Researcher: The starting design is a 67-residue minibinder, and its target is a DNA-binding transcriptional regulator of the MarR family.

Target: MTSTARSLDATELGAYFALIEASSLLRHAVEQQLGEVAGLSYVQFQLLATLGDAPGGSRRMTDLADGVVYSRSGLTYQAQTLERRGLVTRAPAPDDERSVTVSITDEGRAVLADVLPGHVGVVDDLLLAPLTRQDVETLAEILTRARDHMRRTPPRSAARRRRRAAGPGATT

Starting binder: SLEGMSKEELIKEAEKQIDILKKNFPDVSEEIIDDLYAMLEFLKESDSPDVKEFLRRLIKLVAYLKQ

Folding the sequences together gives this model.
Amino acid sequence: MTSTARSLDATELGAYFALIEASSLLRHAVEQQLGEVAGLSYVQFQLLATLGDAPGGSRRMTDLADGVVYSRSGLTYQAQTLERRGLVTRAPAPDDERSVTVSITDEGRAVLADVLPGHVGVVDDLLLAPLTRQDVETLAEILTRARDHMRRTPPRSAARRRRRAAGPGATT
Amino acid sequence: SLEGMSKEELIKEAEKQIDILKKNFPDVSEEIIDDLYAMLEFLKESDSPDVKEFLRRLIKLVAYLKQ
């Protein structure tokens, strides 16, 4: 009988599950800290942090969506929510009024500065504290390699979203 | 206890517990819920001899998130 799926051995399954379990535990704790300190969701924090690192504090909405974490409609909703709080502004792009540019405000930077020490504390306490310097370097290297491969090979859920955006008549 | 359950029993238990988490614990983000369901779906199709251990770990993770 020809198998349609490869079986993972104990080591492979252990690595896969450890990654997901650790990310879920870390994300839950991070989300609690962001909510308590600033009333931010994780997605809103990622938006602010990305904009804070961007040249001029600004990015096009389409460039923000390329991060593979959020749907474009979900990202628009979160940017609107941040705009209502005064943490970002949205405007037509200077060279294309149909494109939207998102910019962090001074208040957005202040909120980001307020949450960052606690955010670092959560990451340190939960992820980094049990790791040696060499462990951290190895972790960064192997996860970067896997992430880069994933970005070249989009997951099935992303492929399905692209197919839906192309319309009902798309052929499989 | 989870140690005496079959694979099929563990799948049903995990599905039930993730569903309870989703419905009753709004502090747990939808992204985490989606990841938990994805882990369950992967384990349902796995032929690994370790699948029952990982189903038990998934159920324990869900229990932790209910705190």
């Amino acid at each position: 009988m020809t198998s349609t799926a490869r079986s993972l051995d104990a080591t492979e399954l252990g690595a896969y599950f450890a990654l997901i379990e650790a990310s879920s535990l870390l994300r839950h704790a991070v989300e609690q800290q962001l909510g308590e300190v600033a009333g931010l969701s994780y997605v809103q924090f990622q938006l602010l942090a990305t904009l804070g690192d961007a040249p001029g504090g600004s990015r096009r909405m389409t460039d923000l969506a390329d991060g593979v974490v959020y749907s474009r409609s979900g990202l628009t909703y979160q940017a609107q929510t941040l705009e209502r709080r005064g943490l970002v502004t949205r405007a037509p792009a200077p060279d294309d009024e149909r494109s939207v540019t998102v910019s962090i405000t001074d208040e957005g930077r202040a909120v980001l500065a307020d949450v960052l020490p606690g955010h670092v504390g959560v990451v340190d306490d939960l992820l980094l504290a049990p790791l040696t310097r060499q462990d951290v370097e190895t972790l960064a290297e192997i996860l970067t390699r896997a992430r880069d491969h994933m970005r070249r090979t989009p997951p099935r859920s992303a492929a399905r979203r692209r197919r839906r955006a192309a319309g009902p008549g798309a052929t499989t | 206890s989870l140690e005496g359950m079959s694979k099929e029993e563990l799948i049903k238990e995990a599905e039930k517990q993730i569903d309870i988490l989703k419905k009753n614990f709004p502090d747990v983000s939808e992204e985490i819920i989606d990841d938990l369901y994805a882990m369950l779906e992967f384990l349902k199709e796995s032929d690994s001899p370790d699948v029952k251990e990982f189903l038990r770990r998934l159920i324990k993770l869900v229990a932790y998130l209910k705190q």

How does it sit?

Modeller: Its second and third helices lie against a mostly helical stretch of the target. Binder Met39, Phe42, Leu43 and Phe54 cover a largely hydrophobic patch around target Phe17, while binder Leu61, Tyr64 and Leu65 reach target Leu25 and His28. Salt bridges join binder Arg57 to target Glu21, and binder Glu31 to target Arg27. All structures and binding changes here are computed, and none is confirmed by measurement.

Researcher: With that as the reference, does p.Arg57Leu, replacing the partner of target Glu21, weaken or strengthen the grip?

Modeller: It weakens the predicted grip, and the variant has no reliable placement. Leucine cannot pair with a carboxylate, so the lost salt bridge is the likely cause. The reference stays.

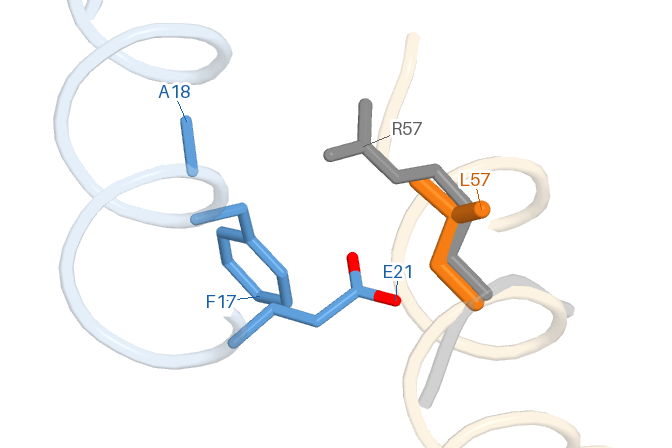
The p.Arg57Leu mutation near target Phe17, Ala18 and Glu21, with the old side chain gray, the new one orange and target residues blue. In every panel, a dashed line is a polar contact in that particular model; the text goes by what most predictions agree on, which may be fewer bonds.

Researcher: Binder Ser29 hydrogen-bonds to target Glu31, and binder Ile32 rests against target Arg27 and His28. What is the impact of p.Ser29Phe with p.Ile32Val?

Modeller: Predicted binding strength decreases, so both are dropped. The pose is uncertain. Phenylalanine lacks the hydroxyl and valine has less reach, and either could be responsible.

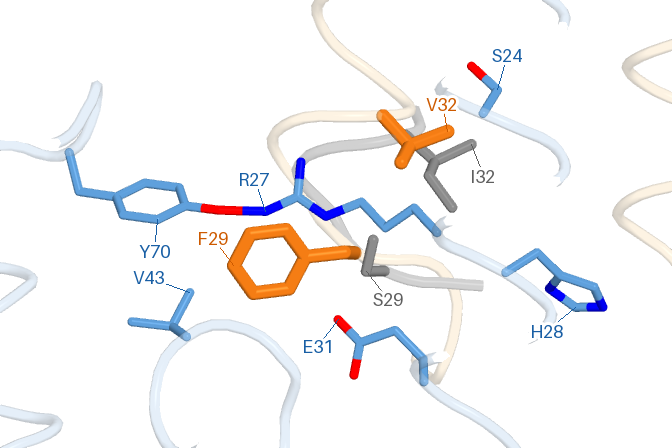
The p.Ser29Phe and p.Ile32Val mutations, with target residues including Arg27, His28 and Glu31.

Researcher: Binder Met39 touches target Phe17 and Ile20, and binder Leu43 also meets Phe17. Would you expect p.Met39Phe with p.Leu43Gln to destabilise the complex?

Modeller: Yes, it is predicted to be destabilised, with no dependable pose, and neither is kept. A rigid ring may fit worse than flexible methionine, or a polar amide may suit the hydrophobic patch poorly.

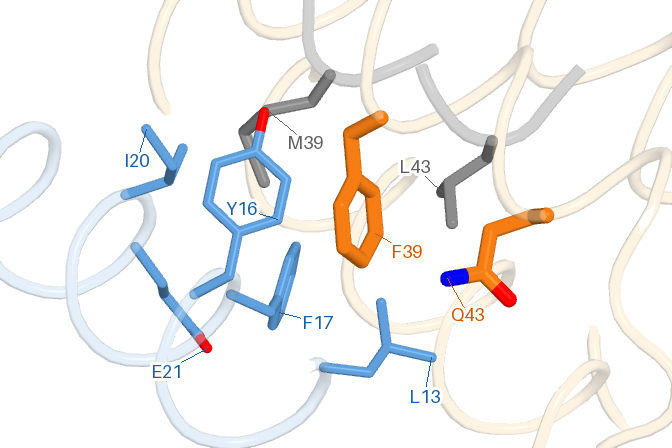
The p.Met39Phe and p.Leu43Gln mutations, with target residues including Tyr16, Phe17 and Ile20.

Researcher: Binder Phe42 lies against target Leu8 and Tyr16, while Ser48, in a binder loop, grazes target Leu8 and Leu13. Do p.Phe42Val and p.Ser48Ile together do anything to binding?

Modeller: Yes, they strengthen it in the prediction, and this variant becomes the reference. Val42 meets target Phe17, and Ile48 settles against target Asp9, Ala10 and Leu13. The loop plausibly buries more nonpolar surface, though the credit belongs to the pair.

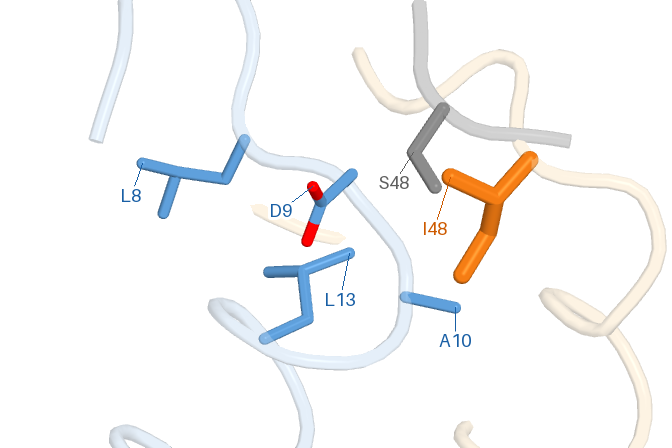
The p.Ser48Ile mutation beside target Leu8, Asp9, Ala10 and Leu13.

Researcher: Binder Asp35 contacts target Ile20, and binder Leu43 still touches target Phe17. Do p.Asp35His and p.Leu43Tyr loosen or tighten the grip?

Modeller: They greatly loosen the modelled grip and are discarded. No convincing pose emerges. Both add bulk, so crowding is possible, but I cannot say at which position.

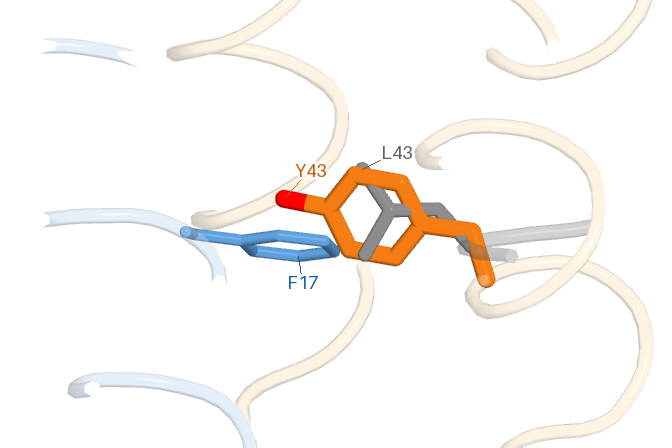
The p.Leu43Tyr mutation beside target Phe17.

Researcher: Binder Glu45 has no lasting contact with the target. How does p.Glu45Gln affect binding strength?

Modeller: Predicted strength is essentially unaffected, so Glu45 stays. Glutamine makes no consistent contact either, which suggests this charge matters little to the interface.

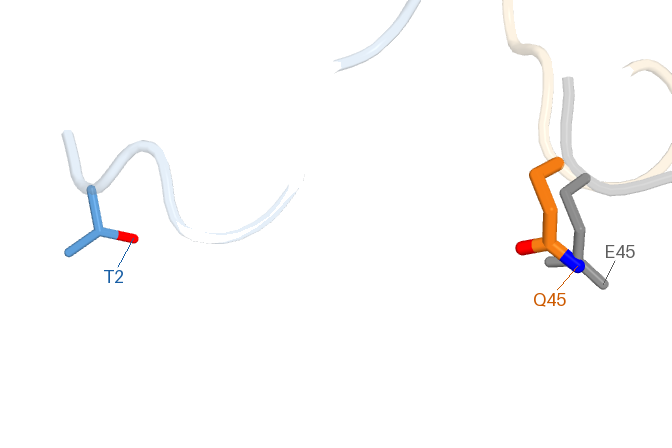
The p.Glu45Gln mutation, shown with target Thr2.

Researcher: Binder Leu65 leans on target His28. Would p.Leu65Ser destabilise the complex?

Modeller: Yes, severely, according to the prediction, so it is not kept. The binder has no trustworthy placement. Serine is probably too small and polar to cover the histidine ring.

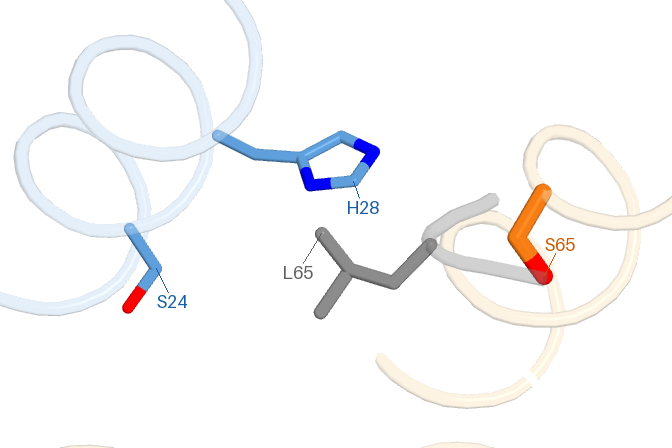
The p.Leu65Ser variant laid onto the reference pose, near target Ser24 and His28.

Researcher: In the current reference, binder Glu31 only brushes target Arg27 and Tyr70. Does p.Glu31Asp do anything?

Modeller: Not really, it is predicted to be neutral and is not carried forward. Asp31 does form a salt bridge with target Arg27, but the cost of shedding water may offset that attraction.

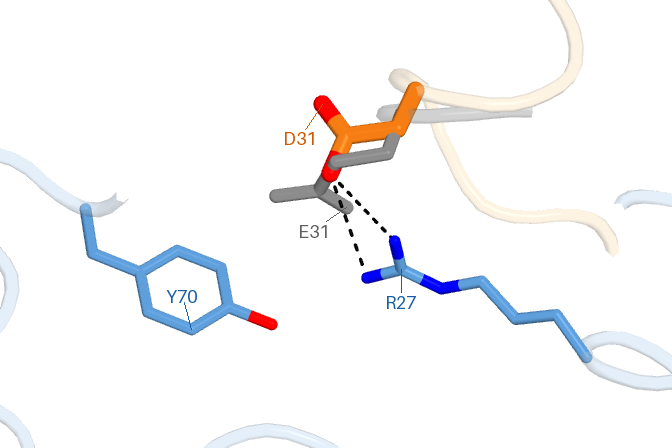
The p.Glu31Asp mutation beside target Arg27 and Tyr70.

Researcher: Back at binder Leu65, against target His28, does p.Leu65Phe weaken or strengthen the grip?

Modeller: It strengthens the predicted grip and joins the reference. Phe65 keeps target His28 and adds Ser24 and Leu25. Taken with the serine result, this suggests the site rewards a broad hydrophobic side chain.

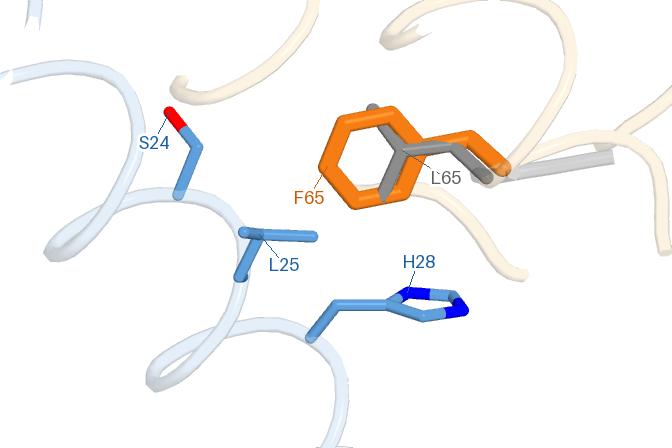
The p.Leu65Phe mutation beside target Ser24, Leu25 and His28.

Researcher: Binder Ser29 now skims target Arg27 and Glu31, and binder Tyr64 rests on target Leu25. What is the impact of p.Ser29Asp with p.Tyr64Phe?

Modeller: Computed binding strength is about the same, and the reference stands. Asp29 forms a salt bridge with target Arg27 but also presses against negatively charged target Glu31, so attraction and repulsion may cancel. Phe64 keeps the Leu25 contact without a hydroxyl.

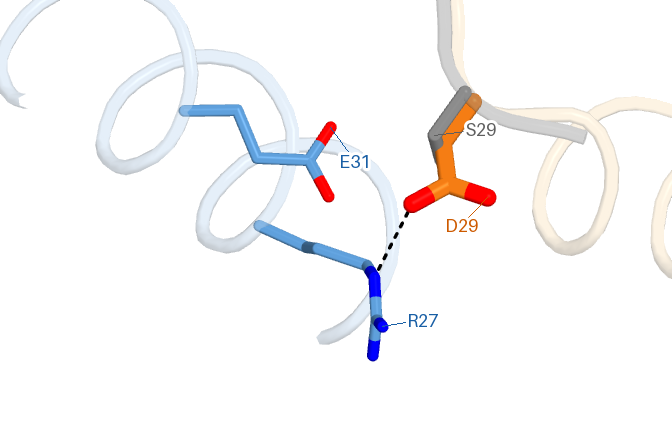
The p.Ser29Asp mutation beside target Arg27 and Glu31.

Researcher: Would p.Leu43Asn with p.Tyr64Pro destabilise the complex? The old residues touch target Phe17 and Leu25 respectively.

Modeller: Yes, a large destabilisation is predicted, with no credible pose, and both are dropped. Asparagine brings a polar group to a hydrophobic patch, while proline removes a ring and tends to break helices. Either might suffice.

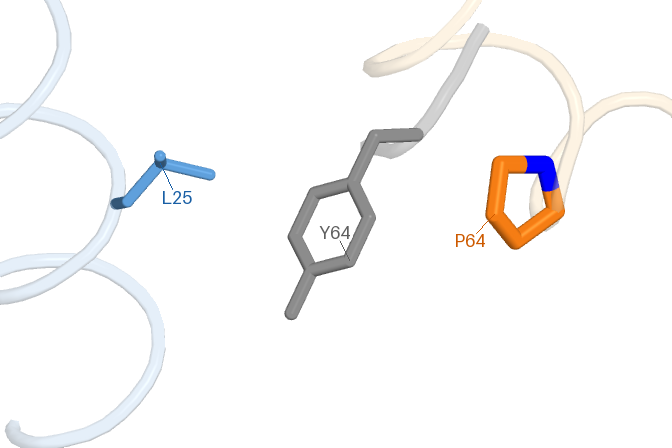
The variant carrying p.Tyr64Pro laid onto the reference pose, near target Leu25.

Researcher: Binder Asp50, in the third helix, makes glancing contact with target Ala10. Does p.Asp50Glu do anything?

Modeller: Yes, it strengthens predicted binding and enters the reference. Glu50 still only grazes Ala10, so the contacts don't explain the gain. Glutamate generally suits helices better than aspartate, which might contribute.

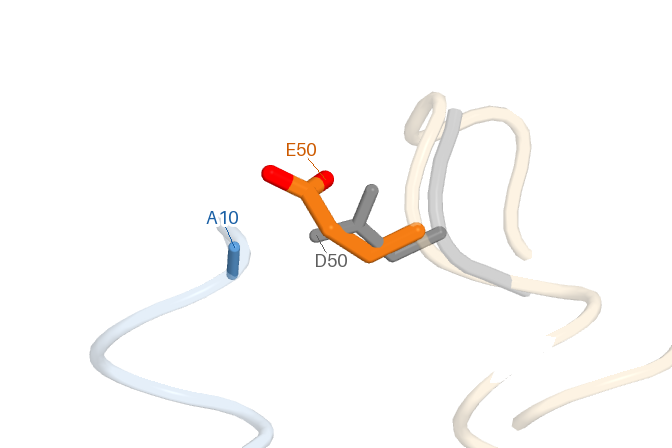
The p.Asp50Glu mutation beside target Ala10.

Researcher: Binder Leu36 has no persistent target contact, and binder Leu43 sits against target Phe17. Do p.Leu36Gln and p.Leu43Val weaken or strengthen the grip?

Modeller: They strengthen the modelled grip, and both are carried forward. Gln36 hydrogen-bonds to target Ser24, while Val43 retains Phe17. Binder Val42 shifts from target Phe17 to Tyr16, and binder Ile32 loses target Arg27. The new hydrogen bond and a compact nonpolar residue at 43 may both help, but neither is tested alone.

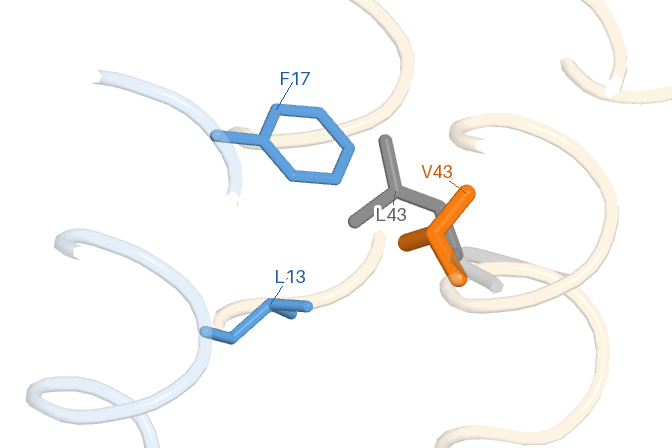
The p.Leu43Val mutation beside target Leu13 and Phe17.

Researcher: Binder Arg57 lies along target Glu21 and forms a salt bridge with it, and binder Phe65 covers target Ser24, Leu25 and His28. How do p.Arg57Asp and p.Phe65Thr affect binding strength?

Modeller: Predicted strength falls sharply, the pose is unresolved, and both are rejected. Aspartate would face a like charge, and threonine would leave much of the patch uncovered. Both explanations agree with the earlier single mutations.

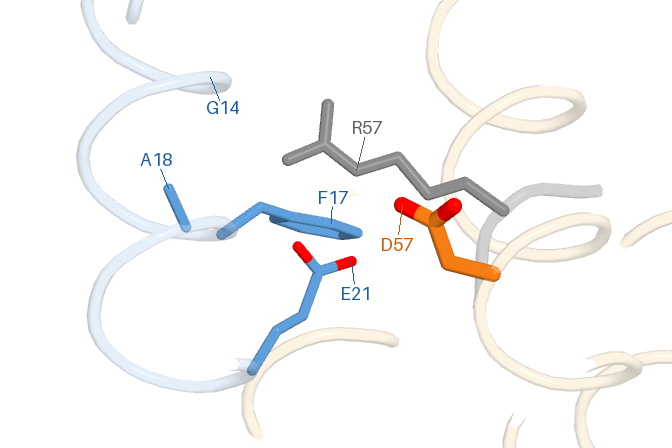
The variant carrying p.Arg57Asp laid onto the reference pose, near target Gly14, Phe17, Ala18 and Glu21.

Researcher: Binder Val42 touches target Tyr16, and binder Leu61 lies against target Glu21 and Leu25. Would p.Val42Leu with p.Leu61Met destabilise the complex?

Modeller: Yes, the predicted complex is far less stable, with no reliable arrangement, so the reference holds. Both mutations preserve hydrophobicity, so shape may be the problem, though no contacts are available to show where.

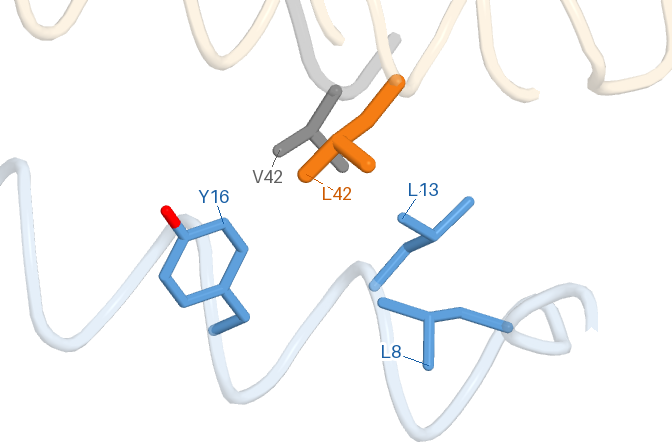
The p.Val42Leu mutation near target Leu8, Leu13 and Tyr16.

Researcher: Binder Glu50 now rests against target Ala10. Does p.Glu50Gln do anything?

Modeller: Not really, the prediction is neutral, and Glu50 stays. Gln50 touches Ala10 only lightly. Glutamate's advantage over aspartate therefore seems more likely to involve length or helix preference than charge.

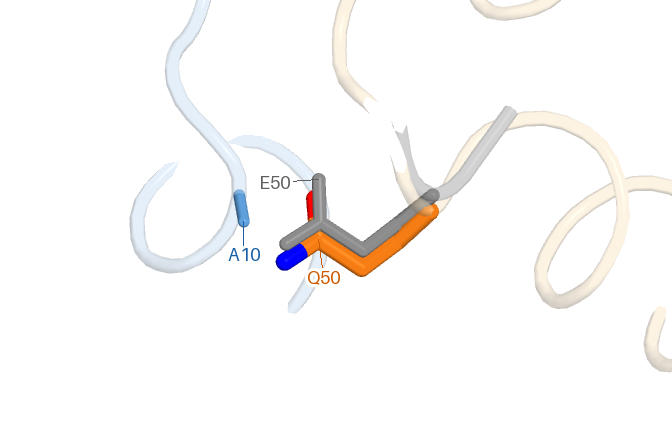
The p.Glu50Gln mutation beside target Ala10.

Researcher: Binder Ser1 makes no regular contact with the target. Does p.Ser1Gly loosen or tighten the grip?

Modeller: It greatly loosens the predicted grip and is not kept. The binder's placement becomes uncertain. No lost contact at this position explains that, so I would draw no chemical rule from it.

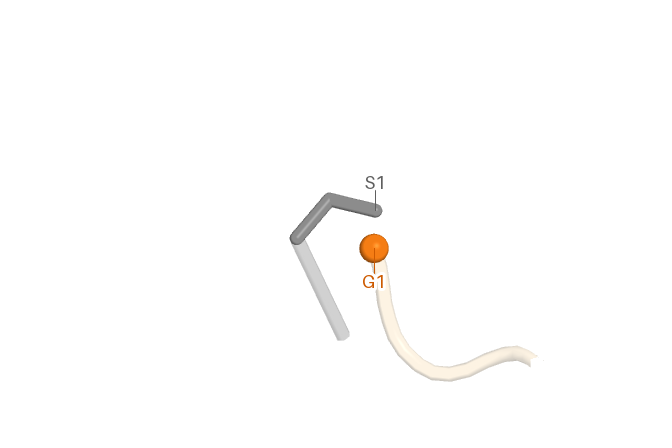
The p.Ser1Gly variant laid onto the reference pose, with no target residue close enough to draw.

Researcher: Binder Phe54 spans target Leu13, Gly14 and Phe17. What is the impact of p.Phe54Leu?

Modeller: Computed binding strength decreases, so Phe54 stays. Leu54 keeps target Leu13 and Phe17 but misses Gly14. Binder Ile32 also loses target Ser24, and binder Arg57 no longer lies snugly along target Glu21. Glycine has no side chain, and the ring probably fills the space above it better.

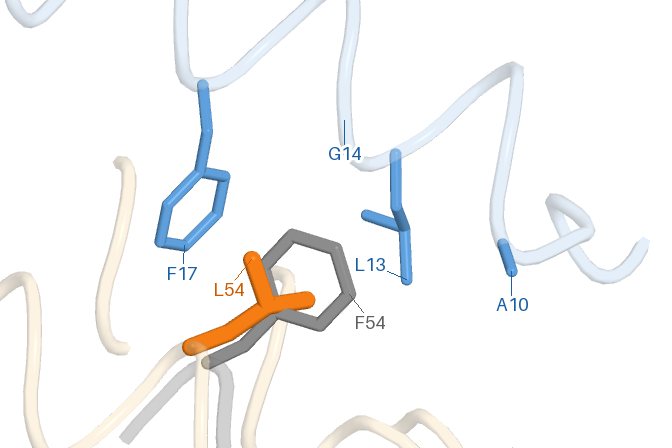
The p.Phe54Leu mutation beside target Ala10, Leu13, Gly14 and Phe17.

Researcher: Binder Leu61 contacts target Glu21 and Leu25. Would you expect p.Leu61Lys to destabilise the complex?

Modeller: Yes, the predicted loss is large, and Leu61 stays. Lys61 touches target Glu21 without forming a salt bridge, and it loses Leu25. It appears to give up hydrophobic contact for a charge that finds no partner.

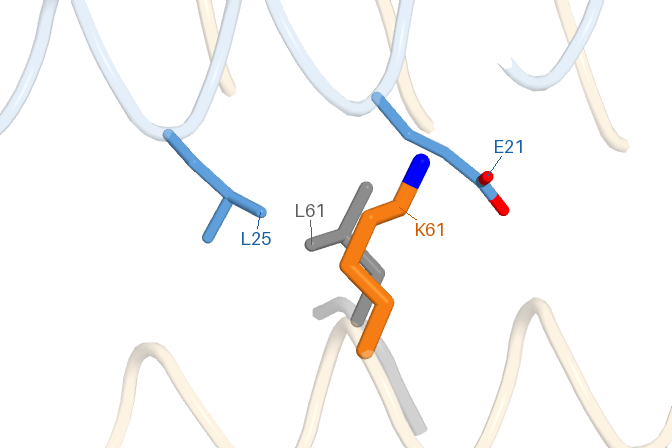
The p.Leu61Lys mutation beside target Glu21 and Leu25.

Researcher: Which design is best overall?

Modeller: The reference carrying p.Leu36Gln, p.Phe42Val, p.Leu43Val, p.Ser48Ile, p.Asp50Glu and p.Leu65Phe. It is predicted to bind far better than the starting design, and its interface is modelled with confidence.

Final binder: SLEGMSKEELIKEAEKQIDILKKNFPDVSEEIIDDQYAMLEVVKESDIPEVKEFLRRLIKLVAYFKQ

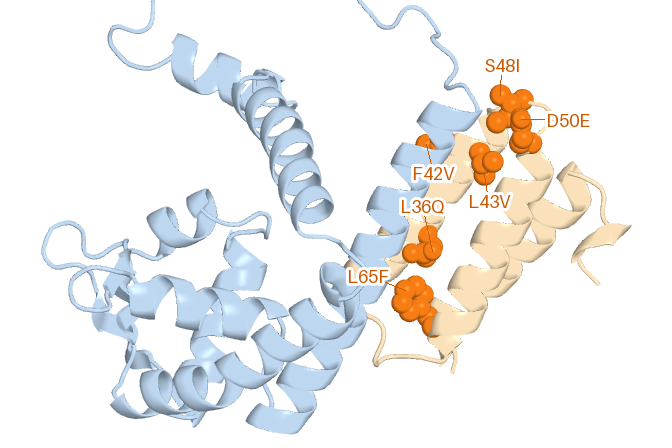
The whole final complex, with the target pale blue, the binder pale orange and side chains that differ from the start as orange spheres.

Researcher: What does this target want from a binder?

Modeller: The predictions favor well-fitted hydrophobic cover over two patches. Around target Phe17, that means an aromatic ring at binder 54, with methionine at 39 and compact valines at 42 and 43, while isoleucine at 48 extends the cover to target Ala10. Only the ring's contribution is isolated. Around target Leu25 and His28, they favor leucine at binder 61 and phenylalanine at 65, with either tyrosine or phenylalanine apparently acceptable at 64.

Between the patches, they favor binder Arg57 paired with target Glu21, and the best design also has binder Gln36 hydrogen-bonded to target Ser24. At binder 50, glutamate and glutamine serve about equally, and glutamate outperforms aspartate. New salt bridges to target Arg27 bring no predicted gain.

The predictions argue against removing the positive charge at binder 57, shrinking the rings at 54 or 65, or putting lysine at 61. With less certainty, because those mutations come in pairs, they also discourage polar or bulky residues at 43 and proline at 64.